User: The target is an ArsR family transcriptional regulator from Alphaproteobacteria, and the binder is a nanobody. Both are numbered straight along the chain.
Target sequence: MTDLLNTRMLPGVRWEILRTLHVGGHLGATEAMCQQVVNAAFVGVTAETLRNQFDYLEKRKLIEVQRSELDPWRATLSRHGTDLVEYRVDCEPGIARPALQG
Starting nanobody: QVQLVESGGGVVQAGGSLRLSCAASGSIGRILVMAWYRQAPGNVRRLVAAIDTDTGSTNYEDSVRGRFTISRDNAENTVSLQMNSLKPEDTAIYYCNVLTFDDELHLFGLSWGQGTQVTVSS

This is the structural model for those sequences.
């Protein structure tokens, strides 16, 4: 499982991370906490894959990551990330934000 | 603090069924994810099934899909795992896991149960 799985799975994983960080507010969440949310929706997402998504989201300026070799990473939403999760800006292609329902 | 009470483990013949239950109590806050993990001798603890309480989404390890069903009761803060068509390779210690969020303290919590043994004999 293959480039197709990565193409479809990772945008969803990124959304679940963003949604989790939104719940956590200014303190955000650790990678372990995000992992549990991701595990409810996706099979086979390793800790390494999750850290790669933290890197991705930070490069897109959607989150800020506090890294440590000894402790789990912790992330918080940036202003832009908050605007994206709260549907105040258009979503970018790499994030599977659900359509709003009225 | 969140306390998790697991029940339902035991010894069963291959092809049989068991139902595990995990009740969360204490200073729970809002429950976000409830899950079951298992650990066989000499292996790491791995996800079996999880349920996201906001979306109602469920997820299963491939080896148990179609045989195991995770369910929750919001009123009792209880998660269950119905295990049908059990195989010897399902033998493991099963652990309940709960991710919570305390809106007053603005903090996530991760809690683990004590584990319950499931043994499937030929």
């Amino acid at each position: 499982m293959t480039d197709l799985l990565n193409t479809r799975m990772l945008p969803g994983v990124r959304w679940e991370i963003l949604r989790t960080l939104h719940v956590g507010g200014h303190l955000g969440a650790t990678e372990a906490m995000c992992q549990q949310v991701v595990n409810a929706a996706f099979v086979g997402v390793t800790a390494e894959t999750l850290r790669n998504q933290f890197d991705y989201l930070e490069k897109r300026k959607l989150i800020e990551v506090q890294r440590s070799e000894l402790d789990p990473w912790r992330a918080t939403l940036s202003r832009h990330g908050t605007d994206l999760v709260e549907y105040r800006v258009d979503c970018e292609p790499g994030i599977a934000r659900p359509a709003l329902q009225g | 603090q969140v306390q998790l009470v697991e029940s339902g483990g035991g010894v069963v013949q291959a092809g049989g069924s068991l139902r595990l239950s995990c009740a969360a109590s204490g200073s729970i806050g809002r429950i976000l994810v409830m899950a079951w993990y298992r650990q066989a001798p000499g292996n790491v603890r791995r996800l079996v099934a999880a349920i996201d309480t906001d979306t109602g989404s469920t997820n299963y390890e491939d080896s148990v899909r179609g045989r195991f069903t995770i369910s929750r009761d919001n009123a009792e803060n209880t998660v269950s795992l119905q295990m049908n068509s059990l195989k010897p390779e399902d033998t493991a210690i099963y652990y309940c896991n709960v991710l919570t969020f305390d809106d007053e303290l603005h903090l996530f919590g991760l809690s683990w149960g004590q584990g319950t043994q499931v043994t499937v004999s030929s």
The structures and binding effects discussed here all come from computation; none was measured in a laboratory. The first change is p.Asn59Ser, in CDR2. Asn59's side chain hydrogen-bonds to the backbone of the target's Asn39 and Phe42, and it also lies against Ala40, Ala41 and Phe42. What does serine do there?

Expert: This mutant ranks worse than the starting design, which remains the current lead. Ser59 keeps the hydrogen bond to the backbone of Asn39 and the contact with Ala40, but loses the rest. Elsewhere, the binder's Tyr37 loses its hydrogen bond to Asn39. Serine is shorter than asparagine, so it probably cannot span the same stretch of target.

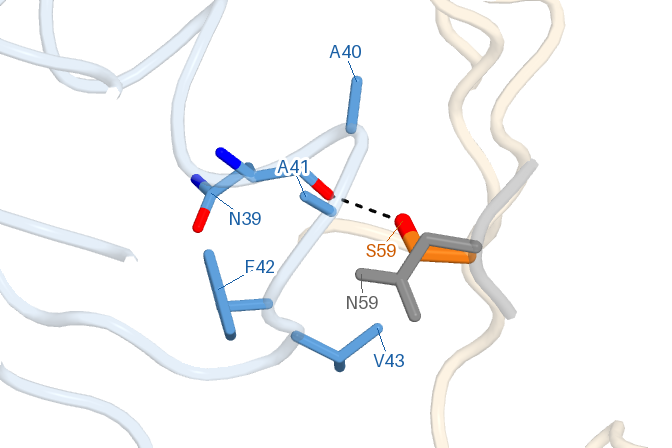
p.Asn59Ser, with the old side chain in gray, the new one in orange and the target's Asn39, Ala40, Ala41, Phe42 and Val43 in blue. Throughout, dashed lines are the polar contacts of just the one model drawn; the discussion ignores those that don't recur across predictions.

User: Next is p.Phe108Leu, in CDR3. Phe108 nestles among the target's Thr20, Val23, Gly24, Ala29 and Met33. Can leucine take over?

Expert: The modelled interface deteriorates badly, and the current lead is unchanged. The prediction no longer places this mutant reliably on the target, so no new contacts can be read from it. Leucine is still greasy, but it is smaller and has no aromatic ring, so it likely fills this pocket less well.

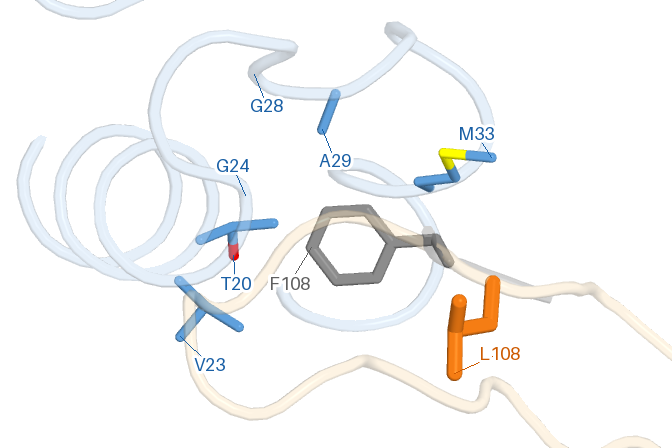
p.Phe108Leu, laid onto the earlier design's pose, near the target's Thr20, Val23, Gly24, Gly28, Ala29 and Met33.

User: Then p.Asn97Glu, also in CDR3. Asn97 only grazes the target's Gln36. What happens when the side chain becomes acidic?

Expert: It ranks far worse, so Asn97 stays. Once again the model gives no dependable placement. The two side chains are close in size, which makes charge the likelier culprit: glutamate brings a negative charge to a spot where the neighbouring Gln36 is neutral and offers nothing to balance it.

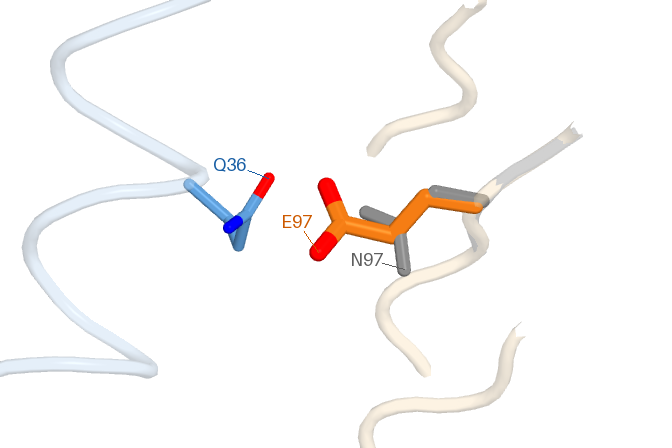
p.Asn97Glu, laid onto the earlier design's pose, near the target's Gln36.

User: Now two CDR3 changes together, p.Phe101Gln and p.His106Gln. Phe101 rests on the target's Val23 and Gly24, while His106 lightly meets Gly24 and Leu27. How does the double mutant do?

Expert: Much worse than the current lead, which is kept. Neither glutamine can be placed with any certainty. Swapping aromatic Phe101 for a polar side chain beside Val23 may well be costly, but the changes came as a pair, so the loss can't be assigned to either one.

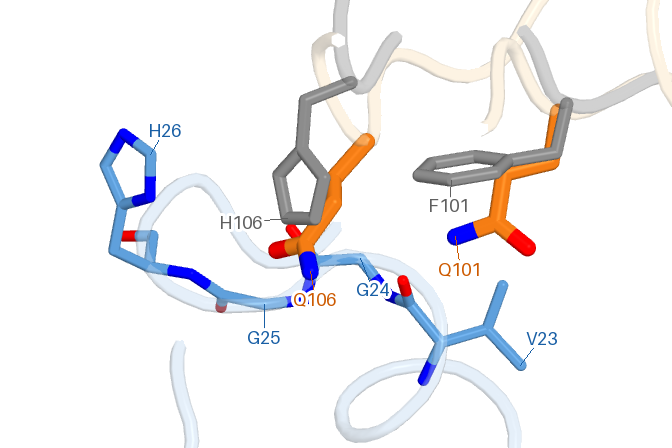
p.Phe101Gln and p.His106Gln, laid onto the earlier design's pose, near the target's Val23, Gly24, Gly25 and His26.

User: What about p.Leu32Met in CDR1? Leu32 has only a marginal contact with the target's Val23.

Expert: This mutant ranks better and becomes the current lead, so Met32 is carried forward. Met32 has the same marginal contact with Val23. Elsewhere, the binder's Asp52 no longer sits close to the target's like-charged Glu16, and Asn59 loses its contact with Phe42. These shifts don't clearly explain the gain.

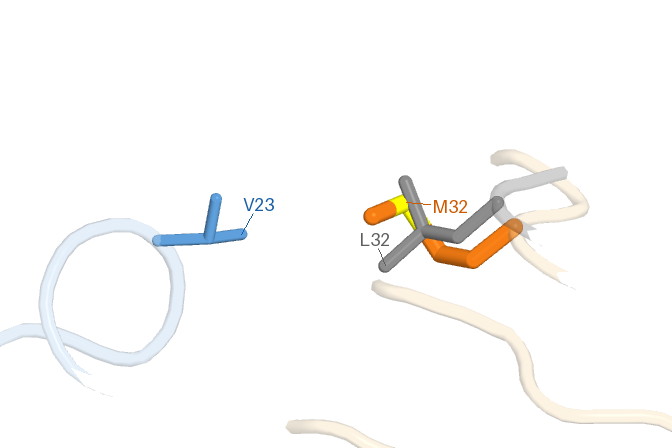
p.Leu32Met, near the target's Val23.

User: With Met32 in place, p.Ser57Arg comes next, in CDR2. Ser57 just brushes the target's Ala40. Does a long, positively charged side chain suit this spot?

Expert: The modelled interface improves, and Arg57 joins Met32 in the current lead. Arg57 now lies against Ala41, and Asp54 of the binder gains a salt bridge with the target's Arg19. On the debit side, Asp52 is again near Glu16, and Leu99 loses its contact with Gln36. Perhaps the larger side chain simply covers more of the target's surface.

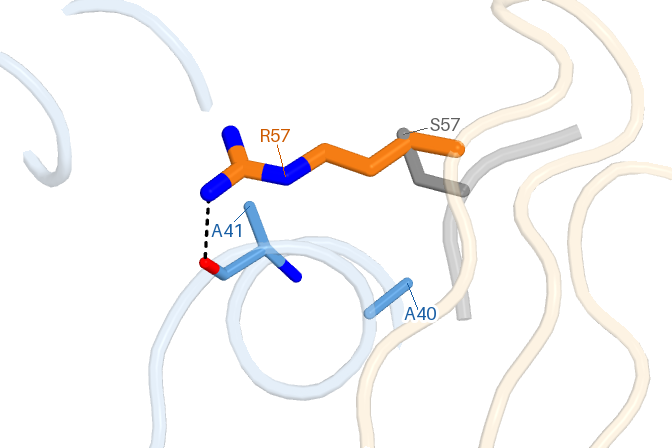
p.Ser57Arg, near the target's Ala40 and Ala41.

User: In CDR3, p.Leu105Ile changes a residue with no steady contact with the target. Does it matter?

Expert: Hardly: the mutant ranks level with the current lead, which is kept. Ile105 doesn't settle on the target either. The two side chains are alike in size and greasiness, and with no contact at stake, a flat result is unsurprising.

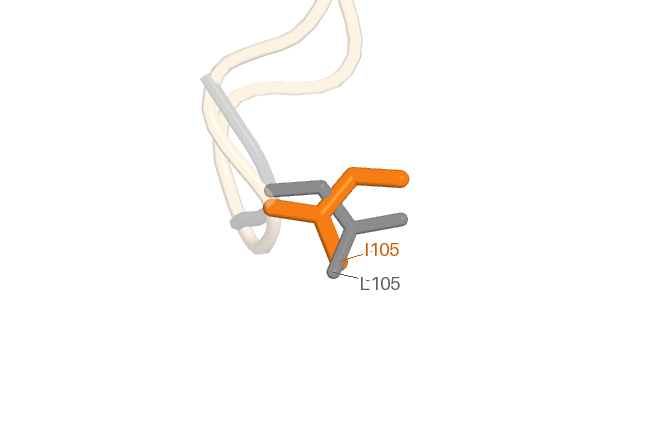
p.Leu105Ile, with no target residue close enough to be drawn.

User: Back to position 57 with p.Arg57Asn. Arg57 lies against the target's Ala41. What if it becomes a shorter, neutral side chain?

Expert: The ranking is essentially unchanged, and Arg57 stays in the current lead. Asn57 makes only passing contact with Ala40 and Ala41. At this stage, then, the position doesn't seem to depend on arginine's charge or full length.

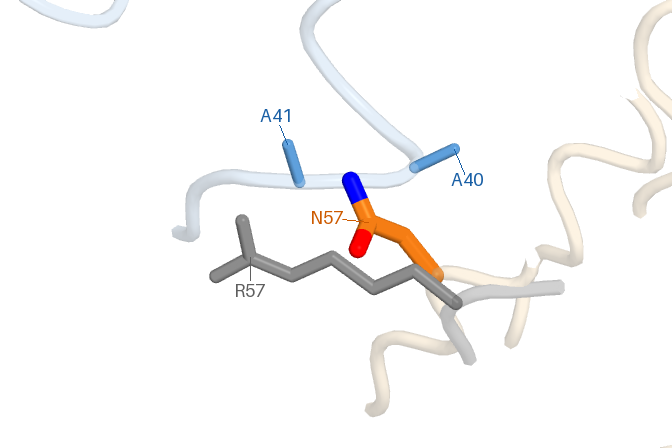
p.Arg57Asn, near the target's Ala40 and Ala41.

User: Next, p.Leu110Phe in CDR3. Leu110 sits against the target's Ala32 and Gln36. Would an aromatic ring work here?

Expert: It ranks far worse, and Leu110 is retained. Phe110 still meets Gln36 but loses Ala32, and Leu107 of the binder loses its contact with the target's Leu27. Asn59 and Leu99 each pick up a contact, with Ala41 and Gln36 respectively, yet these don't rescue the mutant. The bulkier ring is probably a poor fit in the space leucine fills.

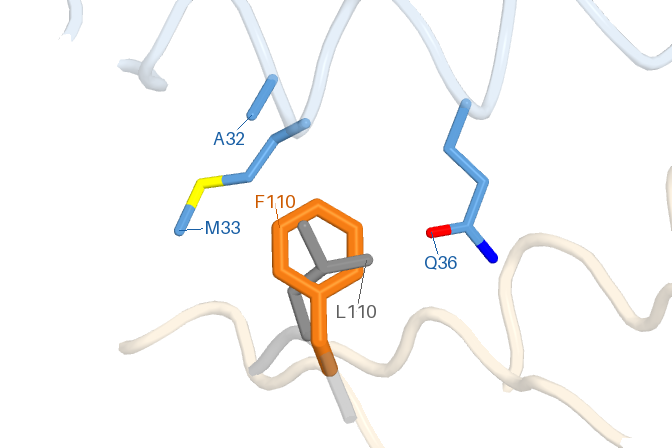
p.Leu110Phe, near the target's Ala32, Met33 and Gln36.

User: Another pair: p.Arg57Leu in CDR2 and p.His106Trp in CDR3. Arg57 touches the target's Ala41, and His106 skims Gly24 and Leu27. Where does that lead?

Expert: To a far worse ranking, so neither change is kept. Leu57 has only a faint contact with Ala40. Trp106 actually gains contacts: its side chain hydrogen-bonds to the backbone of Gly24 and rests on Gly25. The added contacts don't account for the drop. Tryptophan's bulk may strain the fit, but the pair leaves the cause open.

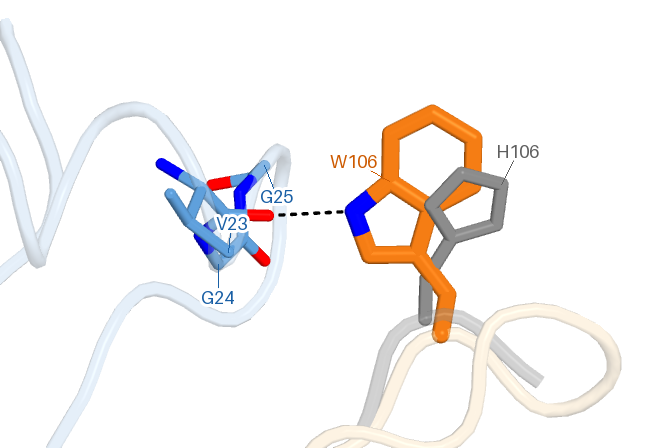
p.Arg57Leu and p.His106Trp, showing Trp106 near the target's Val23, Gly24 and Gly25.

User: Consider p.Asp54Ala in CDR2. Asp54 forms a salt bridge with the target's Arg19. What if that charge is removed?

Expert: The mutant comes out about equal to the current lead, and Asp54 remains. Ala54 has no steady contact with the target, so the salt bridge is gone at little predicted cost. Such a bond may contribute little overall if it lies exposed to water.

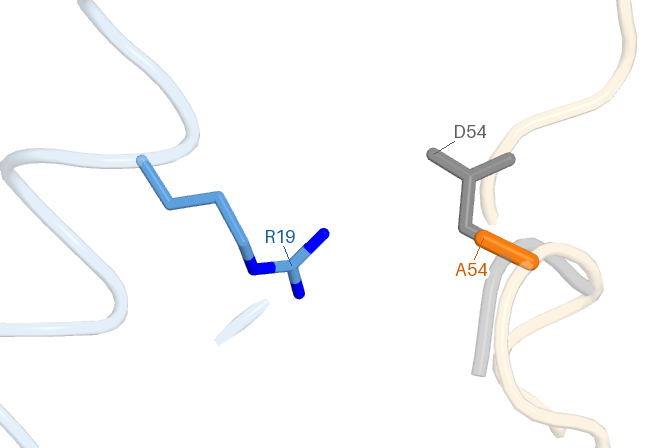
p.Asp54Ala, near the target's Arg19.

User: Two more changes together: p.Thr55Arg in CDR2 and p.Leu107Ser in CDR3. Thr55 barely reaches the target's Arg19, while Leu107 rests on Leu27. What does the pair do?

Expert: It ranks better, so Arg55 and Ser107 both enter the current lead, alongside Met32 and Arg57. Arg55 forms a salt bridge with the target's Glu16, despite sitting near the like-charged Arg19. Ser107 keeps only a slight contact with Leu27. Leu99 regains Gln36 and Asp52 moves out of Glu16's reach, while Arg57 leaves Ala41 and Phe101 leaves Gly24. The new pairing of opposite charges is a plausible source of the gain, though the two changes weren't separated.

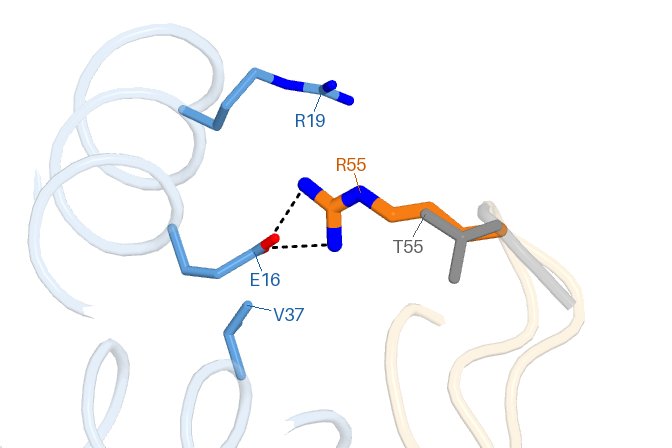
p.Thr55Arg and p.Leu107Ser, showing Arg55 near the target's Glu16, Arg19 and Val37.

User: On that lead, p.Val33Pro in CDR1. Val33 sits against the target's Gln36 and Val37. Is proline tolerated?

Expert: No, the modelled interface deteriorates sharply, and Val33 stays. Pro33 still touches Gln36 and Val37, and Arg57 regains Ala41, but Asn59 loses its hydrogen bond to the backbone of Phe42. Since the local contacts survive, the trouble may lie in proline's rigid ring, which restricts the shapes the loop can adopt.

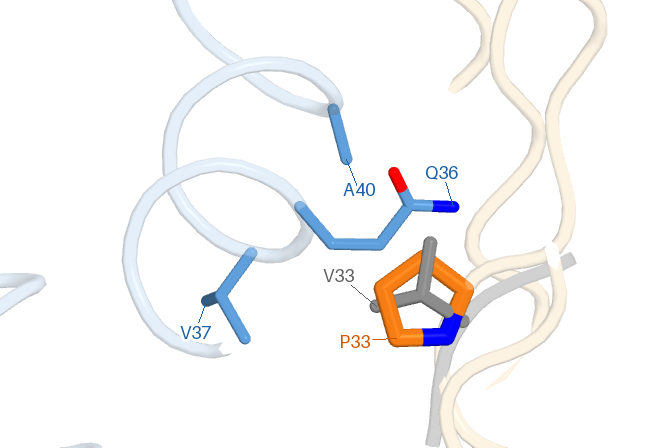
p.Val33Pro, near the target's Gln36, Val37 and Ala40.

User: And p.Val33Leu, at the same place against Gln36 and Val37?

Expert: This one ranks worse, though without the collapse seen with proline, and the current lead holds. Leu33 keeps both contacts, but Tyr37 loses its hydrogen bond to the target's Asn39, and Leu110 loses Gln36. The extra bulk may push neighbouring residues out of place.

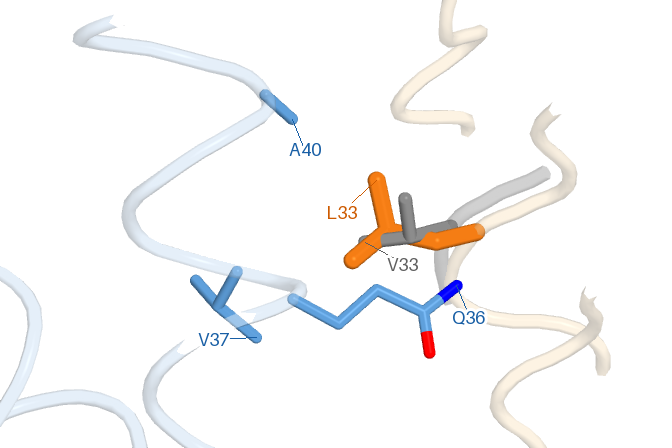
p.Val33Leu, near the target's Gln36, Val37 and Ala40.

User: Now a CDR2 pair, p.Arg57His and p.Thr58Asn. In the current lead, Arg57 forms a salt bridge with the target's Glu16, and Thr58 grazes Ala40. What follows?

Expert: The pair ranks worse, and both original residues stay. Neither His57 nor Asn58 holds a steady contact. Asn59 loses its hydrogen bond to the backbone of Phe42, and Asn97 loses one to Gln36; new contacts from Val33 to Ala40 and from Asn59 to Val43 don't make up for it. Histidine is mostly uncharged at neutral pH, so losing the attraction to Glu16 may hurt, but Asn58 could share the blame.

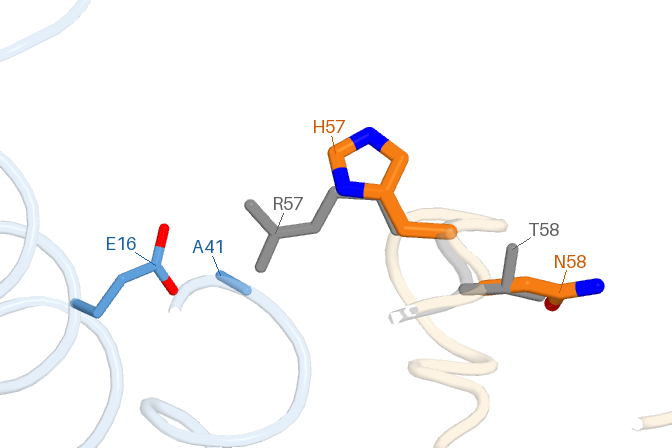
p.Arg57His and p.Thr58Asn, near the target's Glu16 and Ala41.

User: Then p.Ser107Ile in CDR3, where Ser107 only lightly touches the target's Leu27. Does a greasy side chain help?

Expert: It makes no real difference, so Ser107 stays. Ile107 does settle against Leu27, but the extra greasy contact brings no predicted gain, perhaps because it is a small one at the interface's edge.

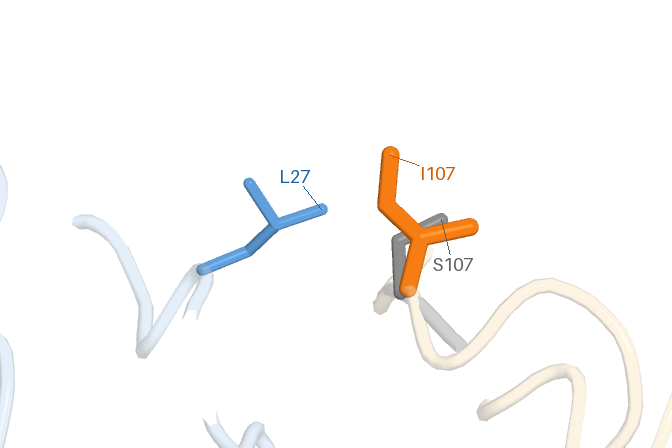
p.Ser107Ile, near the target's Leu27.

User: So which design finishes on top?

Expert: The current lead, with Met32, Arg55, Arg57 and Ser107. It ranks far better than the starting design, and its interface is predicted with confidence.
Final nanobody: QVQLVESGGGVVQAGGSLRLSCAASGSIGRIMVMAWYRQAPGNVRRLVAAIDTDRGRTNYEDSVRGRFTISRDNAENTVSLQMNSLKPEDTAIYYCNVLTFDDELHSFGLSWGQGTQVTVSS

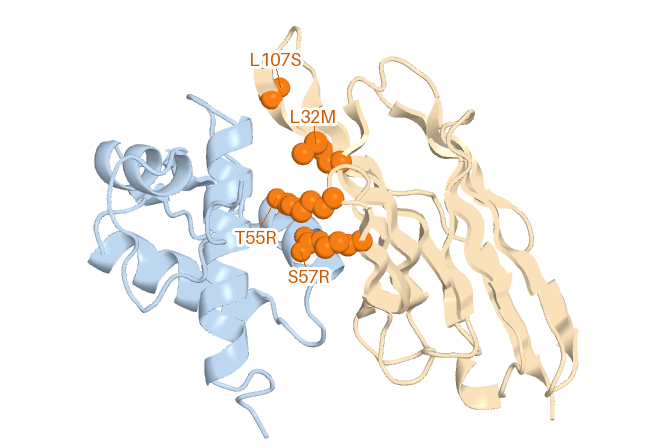
The whole final complex, with the target in pale blue, the binder in pale orange and the side chains that differ from the start as orange spheres.

User: What does this target want from a binder?

Expert: The predictions favor a greasy, closely fitted centre. Phe108 should stay aromatic in its pocket around Thr20, Val23, Gly24, Ala29 and Met33, since even leucine fails there. Leu110 suits the space by Ala32 and Gln36 better than phenylalanine does. Val33 should stay compact: leucine is worse and proline much worse. Phe101 probably matters too, but it was only tested together with His106.

Around that centre, polar side chains need the right reach and charge. Asn59 holds the backbone of Asn39 and Phe42 better than the shorter serine, and Asn97, beside Gln36, should not become acidic. Near Glu16, positive charge looks useful: Arg55 arrived with a gain and Arg57 also pairs with Glu16 in the final design. The doubt is that Arg55 came with Ser107, and asparagine did as well as arginine at 57 before Arg55 was present.

Other positions are more forgiving. Leu105 can become isoleucine, residue 107 can be serine or isoleucine, and Asp54 can lose its salt bridge to Arg19, all with little predicted effect. Met32 helps for reasons the contacts don't show. The main things to avoid are shrinking Phe108, adding bulk at 33 or 110, putting proline at 33, and judging a change by its number of contacts alone.